# Editing a nanobody against a methyltransferase small domain-containing protein

The target is a methyltransferase small domain-containing protein from Alphaproteobacteria.

Target sequence: MMAASTALAPDVPAHTIDAFHRGRFWLVQPRQGHRAGMDAMMLAAAVPSGFSGRLADFGAGAGGAALALLSRCPQARAVLVERSAEMAAFAVATLAHPGNAHLGDRALVLTADVTLAGRARAQAGLADKSFDFVIMNPPFNAAEDRSTPDALRRQAHVTEDGLFERWIRSAAAVVKPRGGLAVIARPEQLVAILDAVEGRFGDAEMLCVHPRPEAAAIRIVVRAVLGARGKLSIRPPLILHGPSGNQPTERTEMISNGLASLFGD

Starting nanobody, numbered sequentially along its chain: EVQLVESGGGLVQPGGSLRLSCAASGFTISNYHMSWVRQAPGKGLEWIGRINQAGGTKYNPSLQSLVTISRDNSKNTLYLQMNSLRAEDTATYYCARIAITNPDAFDYWGQGTTVTVSS

Modelled complex:
């Protein structure tokens, strides 16, 4: 146990305190509802090793992806952007946890709506050209993760048309020239993501995530560079498990624990 | 409009204590890292310390035994407690908001409050 003498119990409702990266960081997460998992670890791993800049995590939740990044990239700094005041409170509690003392000064939680534009977005704390990288797992994926019935999931899709366009437009505004973007999403969202990237980011790379070698992809990760002009490339997939059984592949284990980058750089 | 207004300065005798206040408006102080800085007459700015969103503090090592930064989120107010004051602590004291994207920069400052330590 690594408790500091001044540590207090988290000031959030029903929660768990969970170890990640083999104990190198901890999350204070809601007991039920939106919790960090595989998506957060893969999204964080999309950022190149040795990244030392300032990053925004759009839709940060309790901070899973941002802290995974900070844990692997000790010179990086992050702003955890979260619209929900309730989820932002979990993120603040996470940064206050004694096991995260080596990370807390490199992170800030910002309660803000990333879909704001222009002056309103800047006044909310998301200034133009102020970040080296943006990562995102837009809430469209979170609705499906709640095991929502298909009708509610379809209605969420229709209601949130343009979600990736709005989020990626904001990312393009707040990243510096040659700044990076990484998005994790479901495969059916690929066209919407590539449409939103077009004309803003280039040198796009995509990678599919498969649960098993012979199964269809369940996730995609797209990474790109603001203002770049290079073509789309499709990178080797990540395979989460072997052909049978539930053991993670060695690659999955390394990525989940902050020991490798997703794109190999 | 973001505003920071310091108060609580004045004349104090050597060895005395003083608590300065910084009332914030136009933003919620617990959403930001906040700092205290001072400037003695004829001298440059000297960083005193900061309080982060979680309430964790860091101080200038030369001052850490003399000062305590705290805040009251319900009053949106930052505090600086100073003890064992000496003549060299005579200065204008400012509170400042640390910029979101550059933790080495302050994006808003108060007008300051003056502390004079003299017998």
């Amino acid at each position: 146990m690594m408790a500091a003498s001044t540590a207090l119990a988290p000031d959030v409702p029903a929660h768990t305190i969970d170890a990640f990266h083999r104990g190198r960081f901890w999350l204070v997460q809601p007991r039920q509802g939106h919790r960090a998992g595989m998506d957060a670890m893969m999204l964080a791993a999309a950022v190149p090793s040795g990244f030392s800049g300032r990053l925004a995590d759009f839709g940060a939740g309790a901070g899973g992806a941002a802290l995974a990044l900070l844990s692997r990239c000790p010179q990086a700094r992050a702003v955890l952007v979260e619209r929900s005041a309730e989820m932002a409170a979990f993120a603040v509690a996470t940064l206050a946890h004694p096991g995260n003392a080596h990370l807390g000064d490199r992170a800030l939680v910002l309660t803000a709506d990333v879909t704001l534009a222009g002056r309103a977005r800047a006044q909310a704390g998301l200034a133009d050209k102020s970040f080296d990288f943006v990562i995102m797992n837009p809430p469209f994926n979170a609705a499906e993760d709640r095991s929502t019935p298909d009708a509610l999931r379809r209605q969420a899709h229709v209601t949130e048309d343009g979600l990736f366009e709005r989020w990626i437009r904001s990312a393009a505004a707040v990243v510096k020239p040659r700044g990076g973007l990484a998005v994790i999403a479901r495969p059916e969202q690929l066209v919407a993501i590539l449409d939103a990237v077009e004309g803003r980011f280039g040198d796009a790379e995509m990678l599919c995530v498969h649960p098993r070698p012979e199964a269809a992809a369940i996730r995609i990760v797209v990474r790109a560079v603001l203002g770049a002009r290079g073509k789309l490339s499709i990178r080797p997939p990540l395979i989460l498990h072997g052909p049978s059984g539930n053991q993670p592949t060695e690659r999955t284990e390394m990525i989940s624990n902050g020991l490798a980058s997703l794109f190999g750089d | 409009e973001v505003q920071l207004v310091e108060s609580g300065g004045g004349l104090v005798q050597p060895g005395g204590s003083l608590r300065l206040s910084c009332a914030a408006s136009g933003f919620t102080i617990s959403n930001y890292h906040m700092s205290w800085v001072r400037q003695a007459p004829g001298k440059g700015l000297e960083w005193i310390g900061r309080i982060n969103q979680a309430g964790g503090t860091k101080y200038n090592p030369s001052l850490q035994s003399l000062v305590t930064i705290s805040r009251d989120n319900s009053k949106n107010t930052l505090y600086l407690q100073m003890n064992s004051l000496r003549a060299e602590d005579t200065a204008t004291y400012y509170c400042a908001r640390i910029a979101i994207t550059n933790p080495d920069a302050f994006d808003y400052w108060g007008q300051g409050t003056t502390v004079t330590v003299s017998s």

All structures and binding effects described here are computed, not measured.

## Histidine 33 to tryptophan, glutamine 53 to valine, isoleucine 100 to tyrosine

Would these edits be expected to raise or lower the starting nanobody's binding?

Result: Lower it, most likely. Neither sequence can be placed reliably on the target, so contacts cannot explain the decline. The start remains the working design.

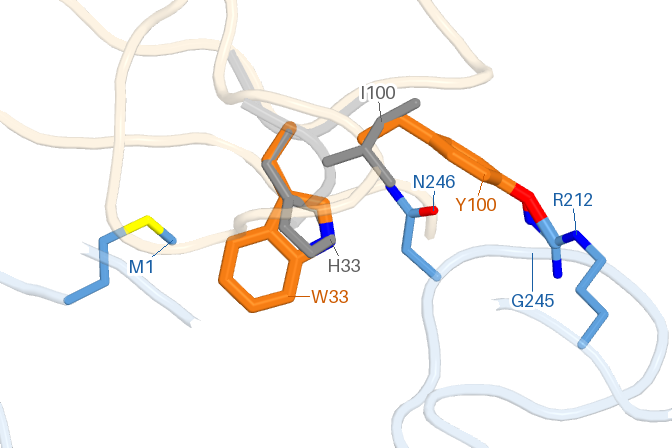
Binder edits at 33 and 100 near target Met1, Arg212, Gly245 and Asn246, with the old binder overlaid on the new pose (old side chains gray, new orange, target blue). Each close-up shows one of several predicted models, with close polar atoms joined by dashes; the text goes by what most predictions agree on, which may be fewer bonds.

## Asparagine 52 to leucine

Suppose this edit is made in the binder's CDR2 loop. What happens to predicted binding?

Result: It likely improves greatly. The previously uncertain binder now has a defined position, with Leu52 against target Gly104 and Asp105. Leucine may be easier to bury against this loop than a polar amide. This candidate becomes the working design.

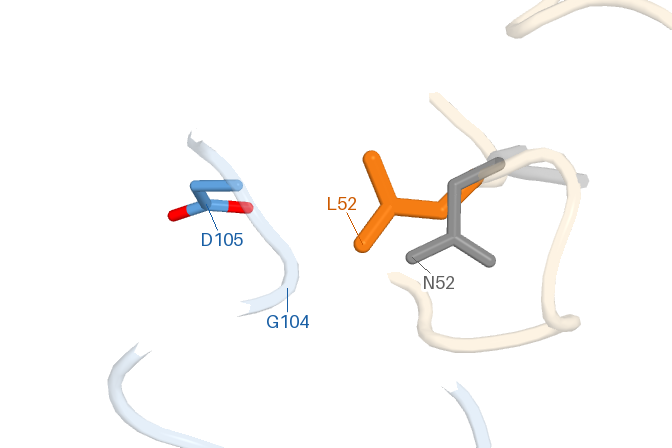
Binder asparagine 52 to leucine, beside target Gly104 and Asp105.

## Isoleucine 29 to valine, asparagine 31 to aspartate, proline 103 to leucine

How does this candidate fare against the working design?

Result: It is predicted to fare far better. In CDR3, Pro103 rests against target Arg77, whereas Leu103 lies along target Arg106, Ala107 and Leu108. In CDR1, before and after, position 29 makes no lasting contact and 31 only grazes the target. Leucine's packing is a plausible cause, though it is not tested alone. All three edits carry forward.

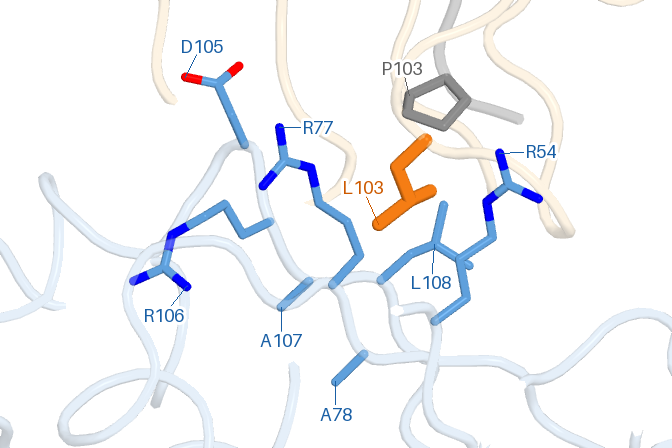
Binder proline 103 to leucine, near target Arg77, Arg106, Ala107 and Leu108.

## Glutamine 53 to asparagine, isoleucine 98 to threonine, alanine 99 to proline

Is this expected to be a stronger or weaker binder than the working design?

Result: A far weaker one, by prediction, with no reliable placement. Binder Gln53 hydrogen-bonds to the backbone of target Val109, which the shorter asparagine may not reach. Binder Ile98 and Ala99 make no lasting contact, but replacing them could distort CDR3. The edits are dropped.

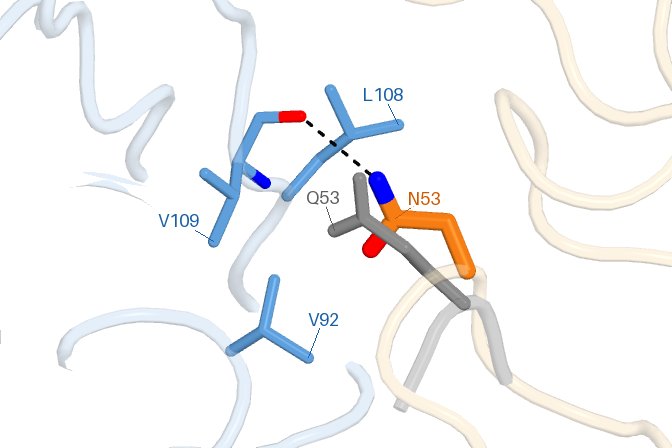
Binder glutamine 53 to asparagine, near target Val92, Leu108 and Val109.

## Aspartate 104 to threonine

Is this CDR3 edit expected to raise or lower binding?

Result: Lower it sharply, most likely. Binder Asp104 forms a salt bridge with target Arg77, which neutral threonine merely touches. Binder Asn102 also loses its hydrogen bond to target Arg54. The negative charge appears important, and Asp104 stays.

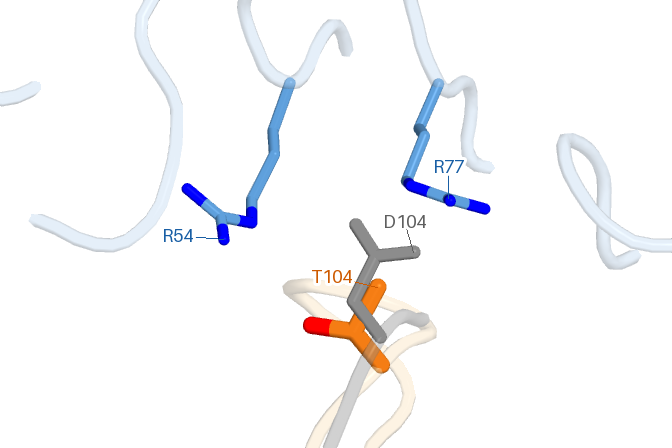
Binder aspartate 104 to threonine, with target Arg54 and Arg77.

## Threonine 101 to phenylalanine

What happens if CDR3 gains this aromatic ring?

Result: Predicted binding weakens greatly. Binder Thr101 touches target Ser130. Phe101 also reaches target Gly125, Leu126 and Ala127, and its backbone hydrogen-bonds to target Arg54. These added contacts do not explain the loss, though the ring may be too bulky. Thr101 stays.

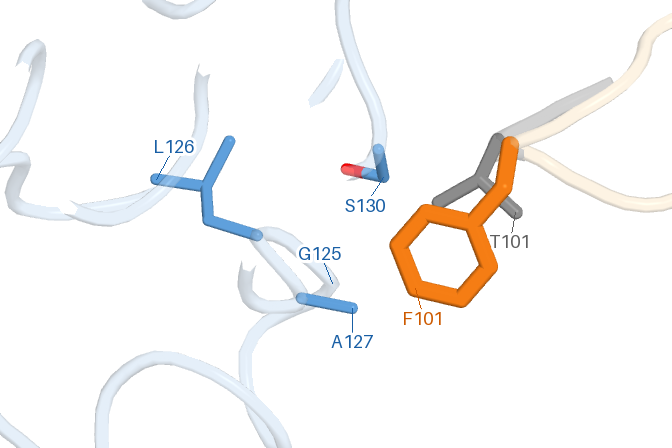
Binder threonine 101 to phenylalanine, beside target Gly125, Leu126, Ala127 and Ser130.

## Glutamine 53 to tryptophan, isoleucine 100 to methionine, leucine 103 to isoleucine

How does this combination compare with the working design?

Result: It is predicted to fare far worse, and its placement becomes uncertain. In the working design, Ile100 sits on a hydrophobic patch of target strand residues Val79, Leu108 and Leu110, with binder Leu103 alongside. Reshaping both side chains could spoil that fit, while tryptophan may forfeit Gln53's hydrogen bond. None is kept.

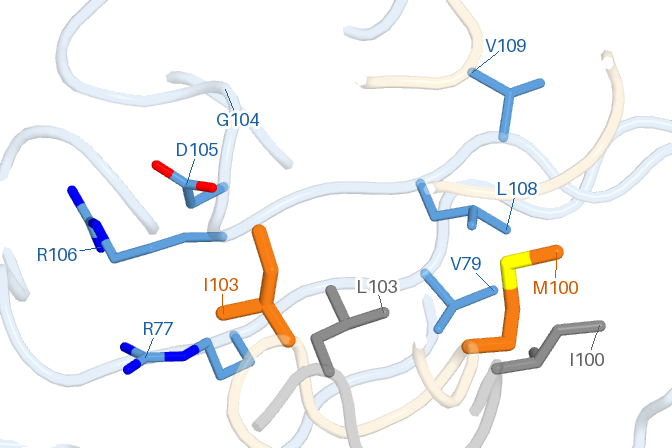
Binder edits at 100 and 103, overlaid on the earlier pose near target Arg77, Val79, Arg106 and Leu108.

## Arginine 50 to tryptophan, leucine 52 to isoleucine, threonine 101 to valine

Which better describes this candidate's predicted binding, stronger or weaker?

Result: Weaker, as modelled. Binder Arg50's salt bridge to target Asp105 gives way to simple contact from tryptophan. Ile52 keeps leucine's partners, and Val101 touches target Ala127 and Phe131 as well as Ser130. The lost charge pair is a reasonable suspect, but is not isolated. The working design stands.

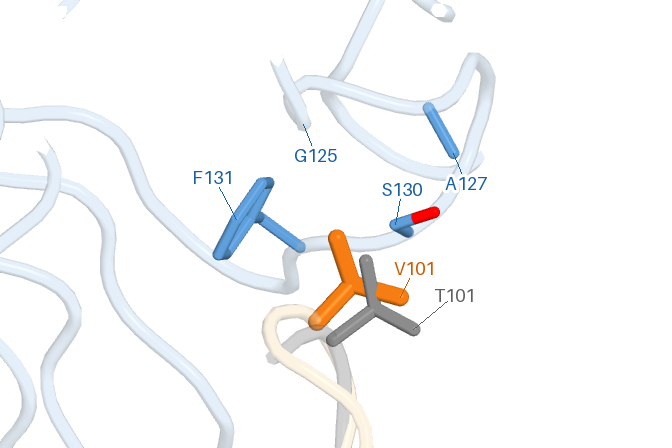
Binder threonine 101 to valine, near target Gly125, Ala127, Ser130 and Phe131.

## Histidine 33 to phenylalanine, leucine 52 to histidine, lysine 58 to histidine

Would these edits be expected to raise or lower binding?

Result: Lower it greatly, most likely. Binder Phe33 still touches target Leu108 but cannot make histidine's hydrogen bond to the target Ala107 backbone. Binder His52 gains a hydrogen bond to target Asp105, while position 58 loses its salt bridge to that residue. Binder Ala54 also leaves target Leu95. The losses seem to outweigh the gains, and the edits are discarded.

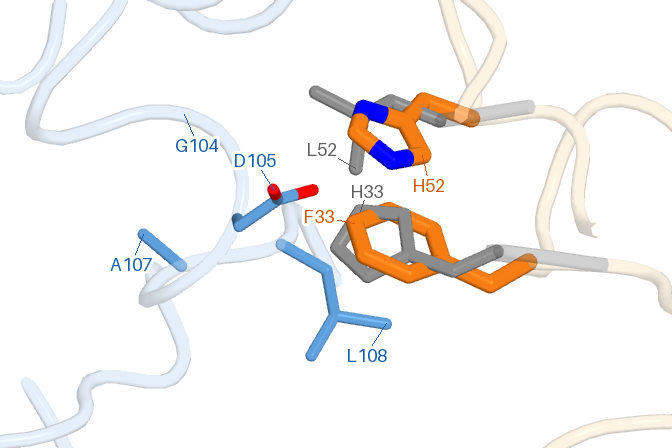
Binder edits at 33 and 52, with target Gly104, Asp105, Ala107 and Leu108.

## Threonine 101 to valine

Suppose this edit is introduced alone. What happens to modelled binding?

Result: Probably little change. Valine, similar in size to threonine, keeps contact with target Ser130 and adds Phe131. The hydroxyl seems dispensable, which points to binder position 50 or 52 in the earlier combination containing Val101. The working design keeps Thr101.

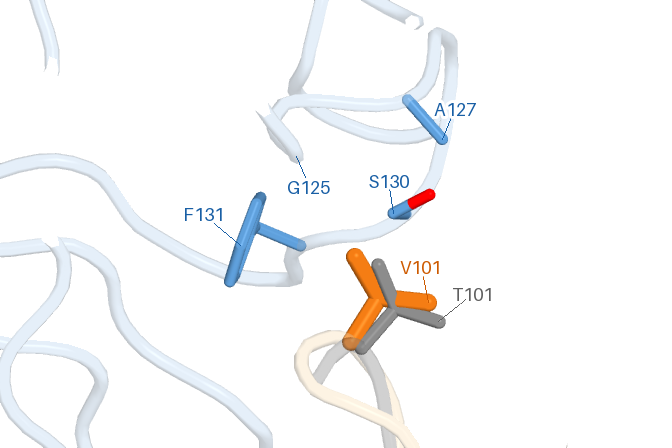
Binder threonine 101 to valine, beside target Gly125, Ala127, Ser130 and Phe131.

## Glutamine 53 to aspartate, isoleucine 100 to leucine, threonine 101 to isoleucine

How does the binder fare with these edits?

Result: Far worse, by prediction, and it has no dependable position on the target. Aspartate is shorter than glutamine and lacks its hydrogen-bond donor, while Leu100 may fit the hydrophobic patch differently. Their effects cannot be separated from that of Ile101, and none carries forward.

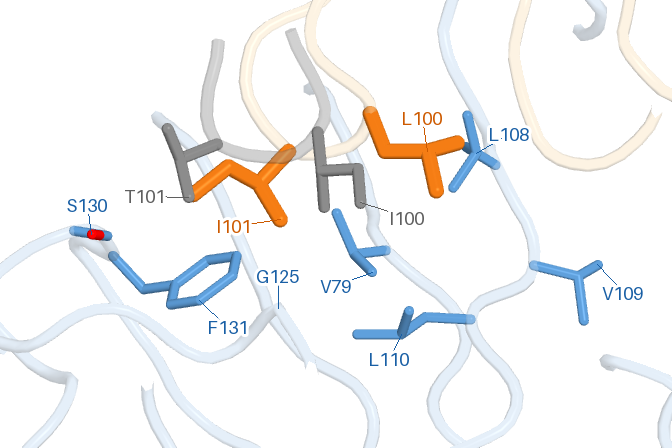
Binder edits at 100 and 101, overlaid on the earlier pose near target Val79, Leu108, Leu110 and Ser130.

## Aspartate 31 to glutamate

Is a longer acid in CDR1 predicted to make a stronger or weaker binder?

Result: Neither; computed binding is about equal. Both side chains only brush target Leu108 and Val109, so extra length apparently offers little. Asp31 stays.

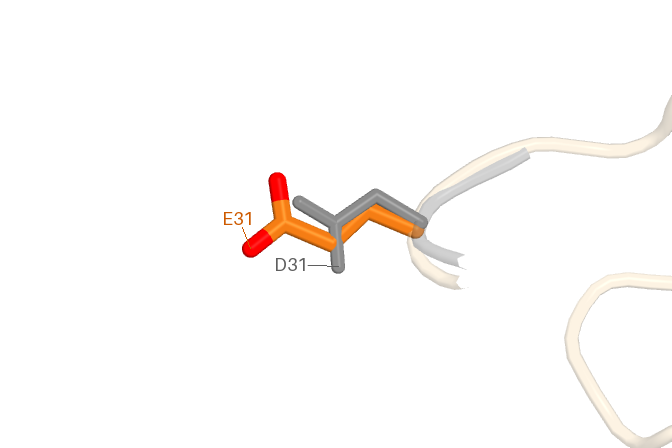
Binder aspartate 31 to glutamate, with no target residue close enough to draw.

## Leucine 52 to glycine, asparagine 102 to aspartate, leucine 103 to methionine

Are these edits expected to raise or lower binding?

Result: Lower it considerably, by prediction. Binder Gly52 loses leucine's contacts with target Gly104 and Asp105. Binder Asp102 trades a hydrogen bond for a salt bridge with target Arg54, and Met103 adds contact with target Arg77. The missing side chain at 52 may cost more than these gains return. The candidate is set aside.

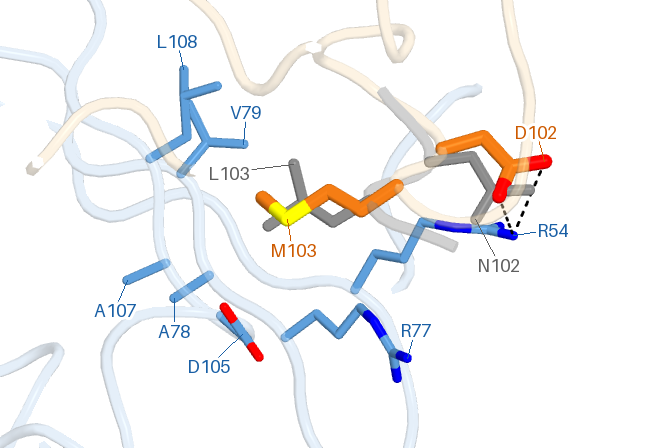
Binder edits at 102 and 103, near target Arg54, Arg77, Ala107 and Leu108.

## Arginine 50 to tyrosine, isoleucine 100 to tyrosine, asparagine 102 to aspartate

What happens when these edits arrive together?

Result: Modelled binding weakens greatly. Binder position 50 loses its salt bridge to target Asp105, and the nanobody shifts. Its Tyr100 leaves target Leu108 and Leu110 and hydrogen-bonds to the backbones of target Gly125 and Ala127. Binder Asp102 pairs with target Arg54, but Leu103 loses target Arg106 and Ala107. The new polar contacts seem a poor exchange, and the edits are dropped.

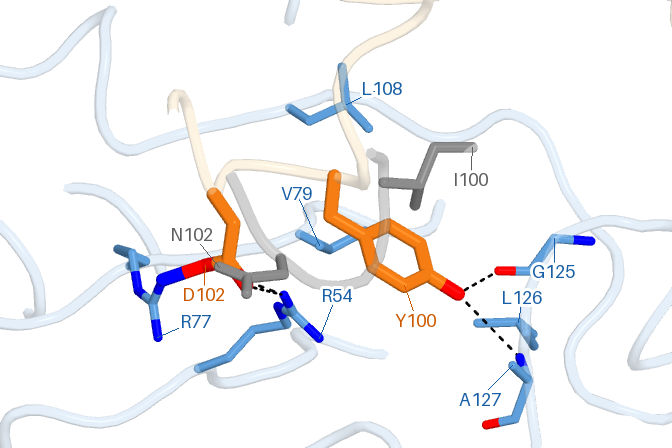
Binder edits at 100 and 102, near target Arg54, Val79, Gly125 and Ala127.

## Histidine 33 to tryptophan

How does this larger CDR1 ring fare on its own?

Result: Far worse, as modelled. Trp33 touches target Asp105, Ala107 and Leu108 but lacks histidine's bond to the Ala107 backbone. Binder Leu52 loses its contacts and Ala54 leaves target Leu95, suggesting that the edit also unsettles CDR2. His33 stays.

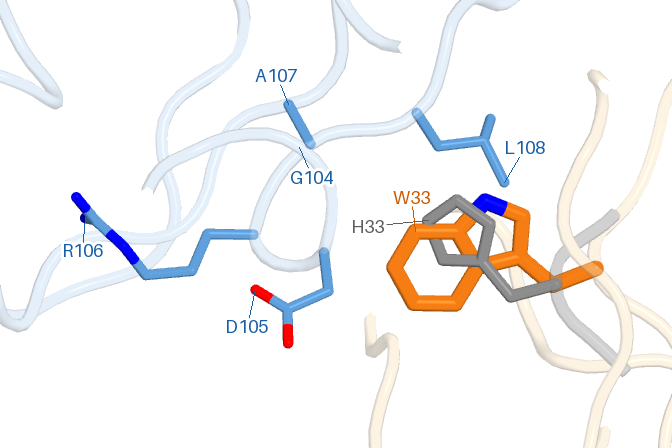
Binder histidine 33 to tryptophan, beside target Gly104 through Leu108.

## Aspartate 31 to glycine

Is the binder predicted to be stronger or weaker without this side chain?

Result: Neither; it is expected to bind about equally. Gly31 just grazes target Leu108. Target Arg54 now hydrogen-bonds to the binder's Thr101 backbone instead of Asn102. Position 31 looks tolerant, and the working design is unchanged.

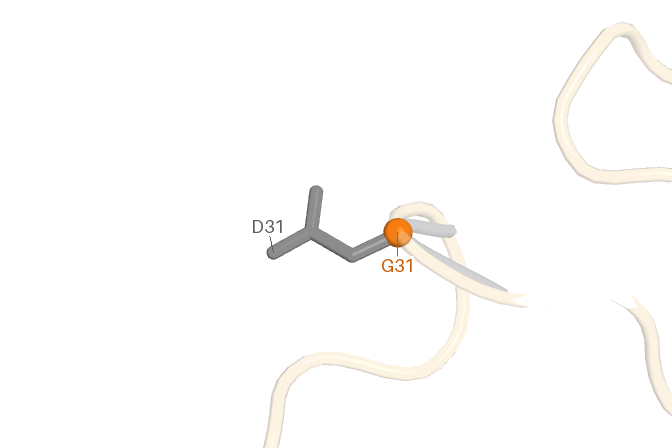
Binder aspartate 31 to glycine, with no target residue near enough to show.

## Histidine 33 to lysine

Would a flexible, positive side chain here be predicted to raise or lower binding?

Result: Lower it sharply, most likely. Lys33 hydrogen-bonds to the backbones of target Gly104, Asp105 and Ala107, but gives up Leu108. Binder Leu52 and Ala54 lose the same contacts as with Trp33. Hydrogen bonding alone seems insufficient; histidine may suit this spot because its compact ring both bonds and packs. The edit is dropped.

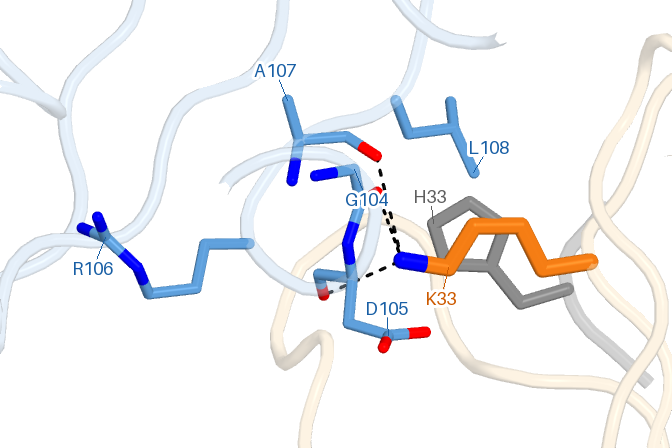
Binder histidine 33 to lysine, beside target Gly104 through Leu108.

## What this target wants from a binder

The best design combines isoleucine 29 to valine, asparagine 31 to aspartate, asparagine 52 to leucine and proline 103 to leucine. It is predicted to bind far better than the start, through a confidently modelled interface.

Final sequence: EVQLVESGGGLVQPGGSLRLSCAASGFTVSDYHMSWVRQAPGKGLEWIGRILQAGGTKYNPSLQSLVTISRDNSKNTLYLQMNSLRAEDTATYYCARIAITNLDAFDYWGQGTTVTVSS

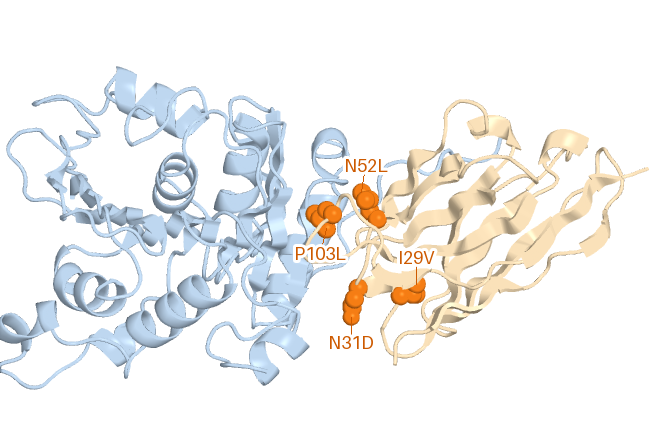
The final complex, with the target pale blue, the binder pale orange and side chains that differ from the start as orange spheres.

The predictions favor aliphatic side chains at binder positions 52, 100 and 103: leucine against target Gly104 and Asp105, isoleucine on Val79, Leu108 and Leu110, and leucine along Arg106 to Leu108. They also favor complementary charges, with binder Arg50 and Lys58 facing target Asp105, and binder Asp104 facing target Arg77. Binder His33 and Gln53 supply hydrogen bonds to the target's strand backbone. Single edits support the choices at 33, 52 and 104, while the others rest on combined edits.

Binder position 31 tolerates the replacements tried, and 101 accepts threonine or valine. The predictions argue against phenylalanine at 101, replacing His33, or giving up the salt bridges, even when a candidate gains contacts elsewhere.